Edits to a helical minibinder against a YdhG-like protein

The binder covers a patch of strands and neighboring loops on a YdhG-like domain-containing protein from Lacticaseibacillus, a surface that mixes aromatic, aliphatic and charged side chains. All structures and binding effects described here are computed, not measured, and may be mistaken.

Target sequence: MGSLAEWYQRIPTPDDLTRVESLFANMQAQFPQLKLEFKWNQPMFTDHGTFIMGFNPSKKHLAVAIEPQTMTRFIPQIDKAGYDHSQIIRFPWHKPLDEQLIHDLIAYTIDQKKDATTFWQR

Starting binder, 88 residues: MSKELLDKLMDLIEELGKKGEIKDPTLQFALMILSMFAVNKGVFEVGDEKLEKEAEKLADDFFGDKPELKEKFYKFRDKIFKELKELR

At the start, the binder's first helix lies near target W40, W120 and R122. Its second helix runs across the strands, and its third reaches target I88 and R90. Each mutant is made from the running best and compared with it.

Under L6M, the predicted affinity of this binder moves upward. In the first helix, both the leucine and the methionine rest against target W120, while binder F62 loses its contact with target I88. An unbranched, flexible chain may fit the indole ring better, although the contacts show no clear gain. The edit is carried forward.

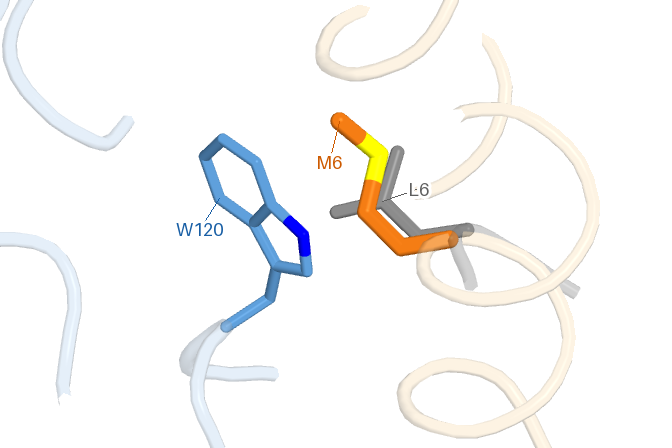
L6M beside target W120, with the old side chain in gray, the new one in orange and target residues in blue. These views use one predicted model apiece and draw its polar contacts as dashes; some don't hold up in repeat predictions, and the text doesn't count them.

Consider M10V, which tends to improve binding in the model. The methionine, also in the first helix, lies against target W40 and W120 and makes a backbone hydrogen bond to W40, whereas the valine only grazes W120. The binder shifts: its P25 and F29 now meet target W40, its T26 hydrogen bonds to target N41, and contacts with target R10 and T118 disappear. The smaller side chain plausibly lets the second helix settle against W40. This edit is also kept.

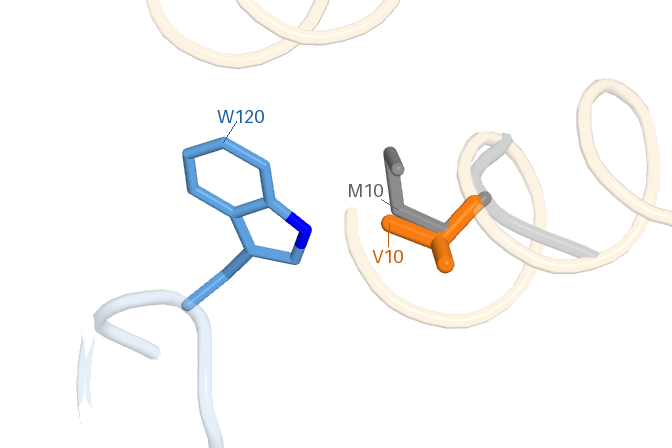
M10V and target W120, with the old binder superimposed on the new pose.

Seemingly, the D11N+D61E mutant's predicted affinity for the target is higher than that of the running best. Binder position 11 makes no lasting target contact with either residue. In the third helix, E61 keeps the aspartate's salt bridge to target R90 and hydrogen bond to target H61. It gives up contacts with target N56 and I88 and lies against target H61 and A63 instead. The longer acid may reach its partners more comfortably, but neither edit is tested alone. Both enter the running best.

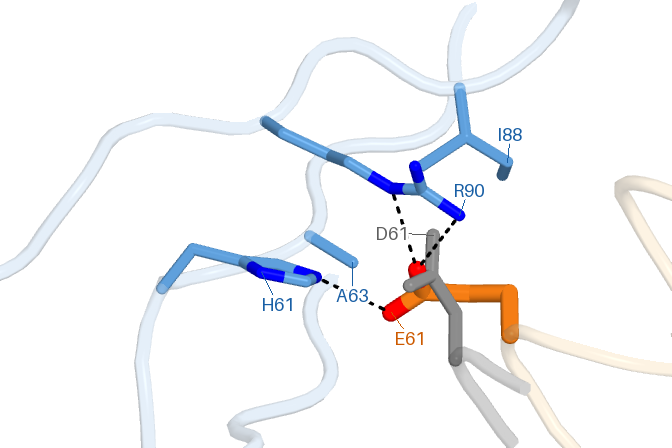
D61E among target H61, A63, I88 and R90.

Assuming the binder acquires Q28K, the complex is predicted to be less stable. The glutamine in the second helix only brushes target W40, and the lysine makes fuller contact with it. Meanwhile, binder L58 and F62 lose touch with target I88. Lysine can pair well with an aromatic ring, but here any benefit appears to be outweighed, perhaps by the cost of partly burying a charge. Q28 stays.

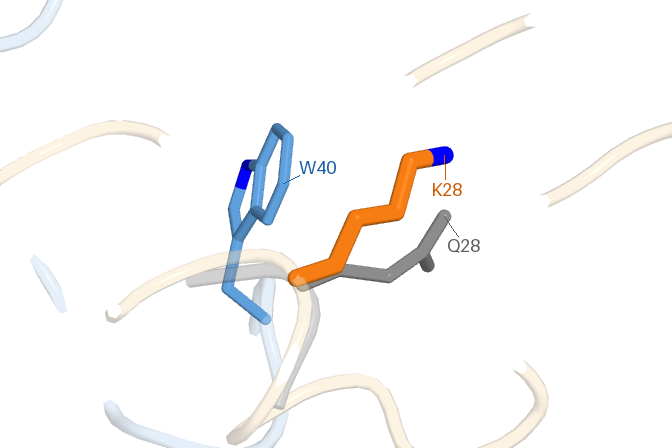
Q28K next to target W40.

Under M6A+Q28K, the modelled affinity moves downward. In the running best, M6 touches both target W120 and R122, while alanine reaches only R122. K28 again meets target W40, and binder M36 loses target E67, as L58 and F62 lose I88. Giving up the tryptophan contact is a plausible cost, but Q28K is unfavorable by itself, so the share due to alanine is uncertain. Neither edit is kept.

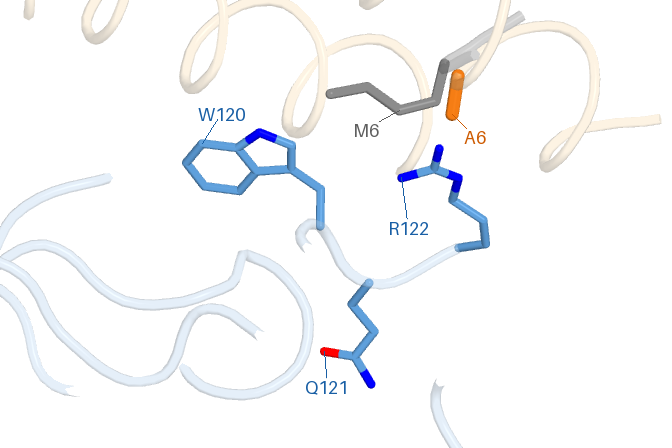
M6A with target W120, Q121 and R122.

Consider S35V, which is predicted to worsen binding sharply. Neither residue at this second-helix position contacts the target steadily, and the only change is added contact between binder Q28 and target W40. The contacts do not explain the loss, though a β-branched side chain could strain the helix or crowd the binder's own packing. S35 is retained.

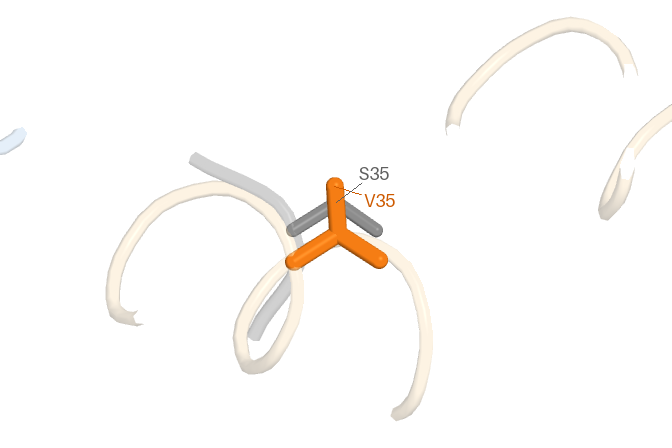
S35V, with no target residue near enough to be drawn.

Seemingly, the F37Y mutant has a much lower predicted affinity than the running best. The phenylalanine in the second helix lightly touches target P68 and Q87. Tyrosine sits more firmly against Q87 but gains no hydrogen bond to the target, and binder L58 parts from target I88. One reading is that the hydroxyl enters a tight space without a polar partner. The edit is dropped.

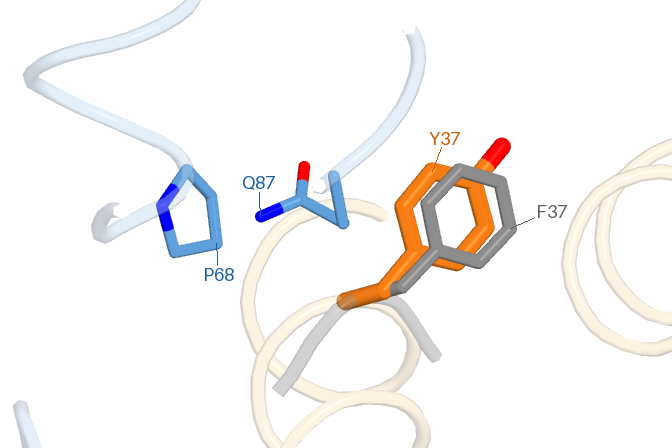
F37Y near target P68 and Q87.

Assuming the binder acquires F76L, the computed complex will be less stable. This position lies in the fourth helix, and neither side chain has a steady target contact. The interface offers no explanation, but a smaller side chain might support the helical bundle less well. F76 remains.

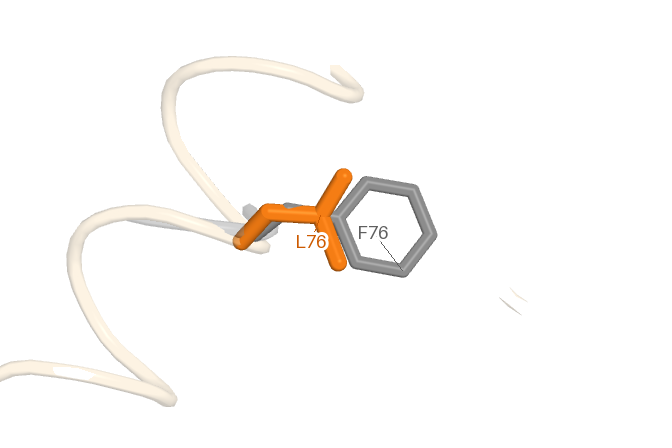
F76L, with no target residue within drawing range.

Under M32W, the predicted affinity falls steeply. Both side chains at this second-helix position lie against target W120. With tryptophan, binder Q28 gains a hydrogen bond to target W40 and binder E54 rests against target S86. However, binder K3, M6 and F29 lose target R122, W120 and F51, respectively. The rigid ring probably crowds its neighbors away from their partners, and the running best keeps M32.

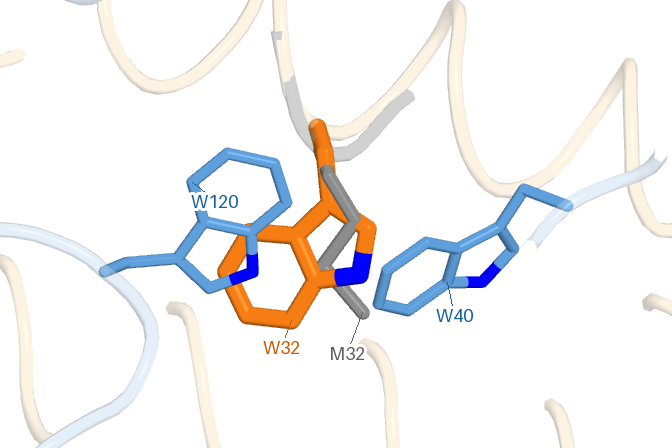
M32W with target W40 and W120.

Consider M6L, which greatly worsens binding in the model. It restores the original leucine in a binder that now carries M10V+D11N+D61E. Where methionine contacts target W120 and R122, leucine now only skims target Q121. Binder M32 gains target W40, while L58 and F62 lose I88. Leucine does reach W120 in the starting design, so its fit appears to depend on the surrounding residues and on how the binder sits. Methionine is favored in both settings and stays.

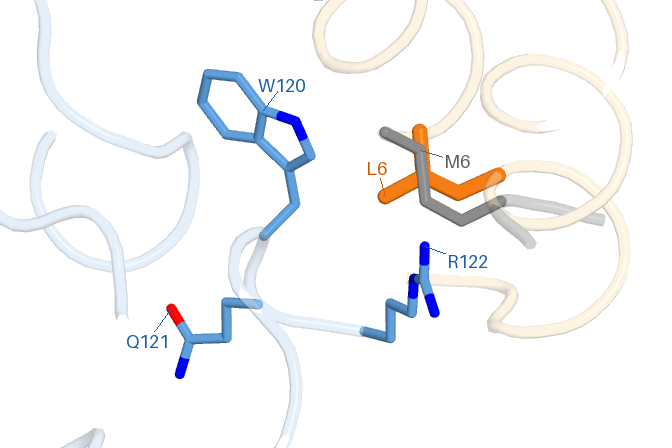
M6L alongside target W120, Q121 and R122.

Seemingly, the M36W mutant's computed affinity is far below that of the running best. The methionine in the second helix contacts target E67, P68, W120 and Q121. Tryptophan gives up Q121 and adds target F51, I66 and Q87. Binder V10 and E14 also engage target R122, the latter through a salt bridge, but binder M6 loses W120. As with M32W, added bulk seems to displace the first helix from that ring, and wider contact does not compensate. The edit is not carried forward.

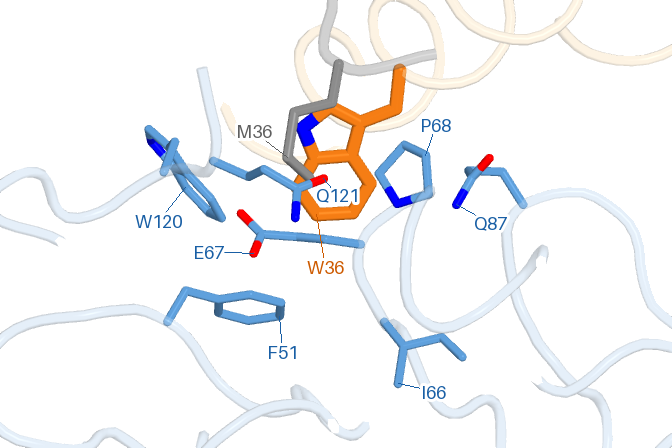
M36W among target F51, I66, E67, P68, Q87, W120 and Q121.

Assuming the binder acquires F29E, the complex is expected to be much less stable. From the second helix, the phenylalanine fills a largely nonpolar site formed by target W40, Q42, M44, F51, A65 and W120. Glutamate instead forms a salt bridge with target R10 and hydrogen bonds with target N41 and N56. The binder shifts, and its D7, P25 and M32 lose target R122, W40 and W120, respectively. The new polar pairs, which compete with water, probably cannot replace a buried aromatic ring. F29 is retained.

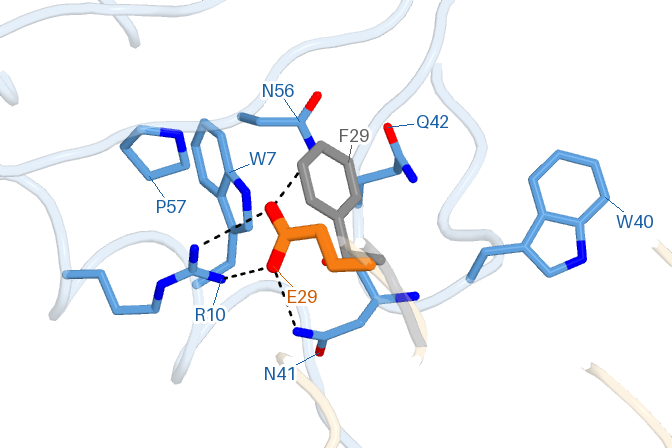
F29E with target R10, W40, N41, Q42 and N56, the old binder superimposed on the new pose.

Under K18E+I33L, the predicted affinity declines. Position 18, in the first helix, has no steady target contact before or after. In the second helix, L33 keeps the isoleucine's contact with target Q87 and adds target A65, while binder L58 and F62 lose target I88. Either the charge reversal or the altered branching could be responsible, and both are discarded.

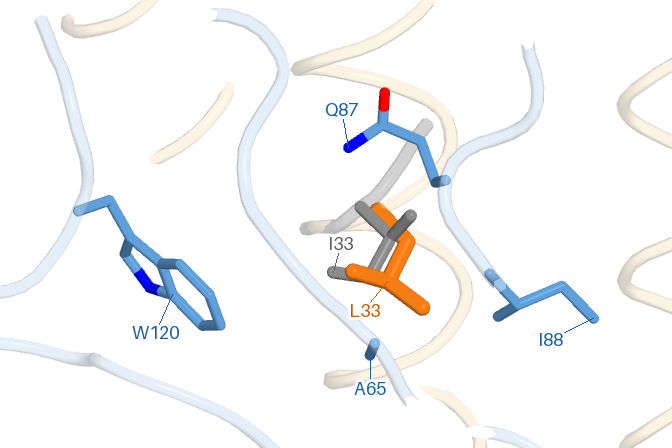
I33L near target A65, Q87, I88 and W120.

Consider N40W, which is predicted to weaken binding greatly. The asparagine in the second helix sits against target P68, and the tryptophan touches both P68 and target Q69. Binder V10 and M32 gain target W120 and W40, while L58 and F62 again lose I88. That loss recurs with unrelated edits, and the F62 contact also vanishes with the favorable L6M, so it is a weak explanation. The large ring may simply fit this site poorly. Binder N40 stays.

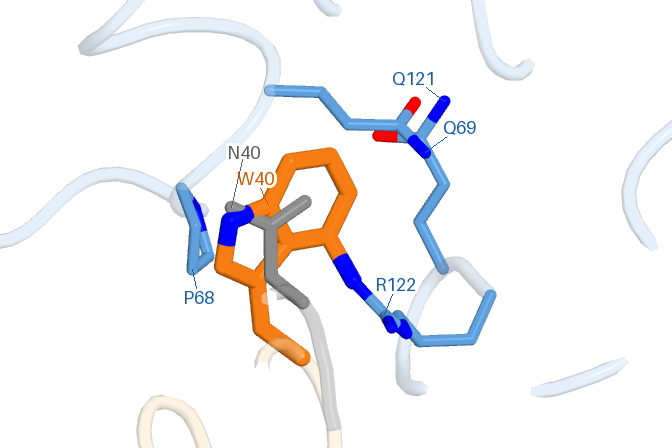
N40W with target P68, Q69, Q121 and R122.

Seemingly, the D7R mutant has a far lower modelled affinity than the running best. The aspartate in the first helix lies against target R122 and forms a salt bridge with it, whereas arginine makes no lasting target contact. Binder V10 gains target W120, and the I88 contacts lapse. Replacing an attractive charge pair with like charges is the likely cause, and D7 is kept.

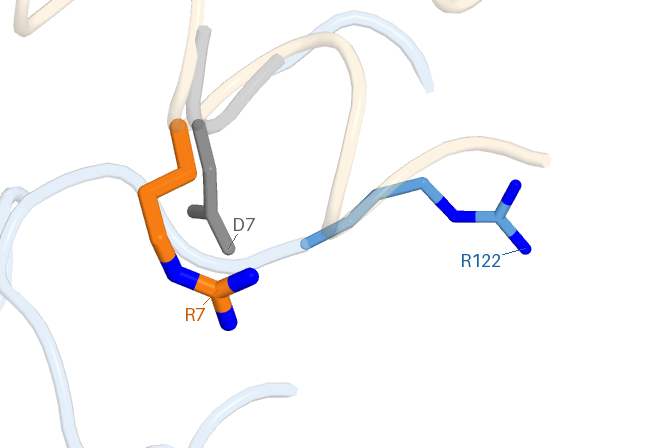
D7R and target R122.

Assuming the binder acquires N40G, the complex is predicted to be far less stable. The asparagine contacts target P68, but the glycine mutant cannot be placed on the target with confidence, so its contacts are unknown. Glycine removes the side chain and tends to loosen helices, and either effect could matter. The edit is not adopted.

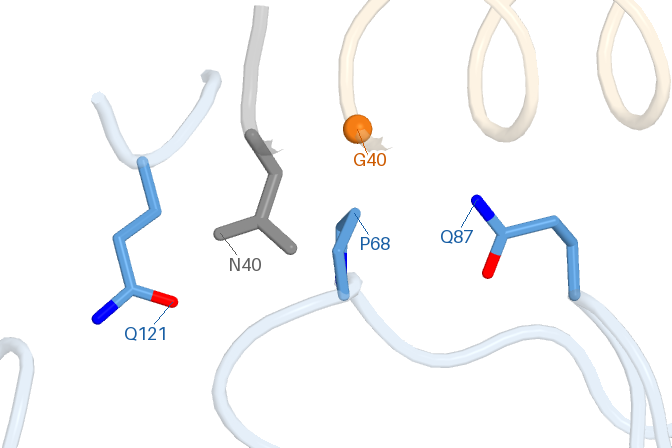
N40G near target P68, Q87 and Q121.

The best design overall carries L6M+M10V+D11N+D61E. Its predicted binding is much stronger than that of the starting binder, and its interface is modelled with confidence.

Final binder: MSKELMDKLVNLIEELGKKGEIKDPTLQFALMILSMFAVNKGVFEVGDEKLEKEAEKLADEFFGDKPELKEKFYKFRDKIFKELKELR

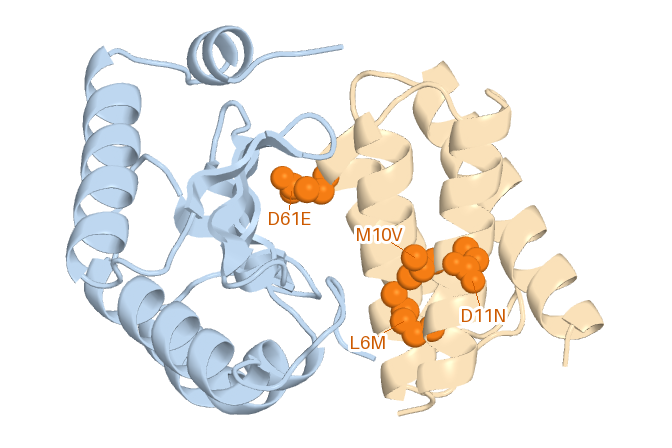
The whole final complex, with the target in pale blue, the binder in pale orange and the side chains that differ from the start as orange spheres.

The predictions favor a binder that anchors F29 in the nonpolar site among target W40, M44, F51 and W120, and surrounds W120 with flexible methionines at positions 6, 32 and 36. Valine is preferred to methionine at binder position 10, apparently leaving room for the second helix. Target R122 favors an acid at binder position 7. Target H61 and R90 are met by an acid at binder position 61, where glutamate is supported only together with D11N. Near target P68 and Q87, the binder does better with F37 than tyrosine, and with N40 than tryptophan or glycine. Binder P25, I33, E54, K57, L58 and F62 complete the interface, though none is edited alone.

The predictions disfavor an acid at binder position 29, a base at 7 or 28, leucine at 6, and tryptophan at 32 or 36, even when such edits add contacts. They also favor keeping binder S35 and F76, which make no steady contact with the target but may support the fold that presents the interface.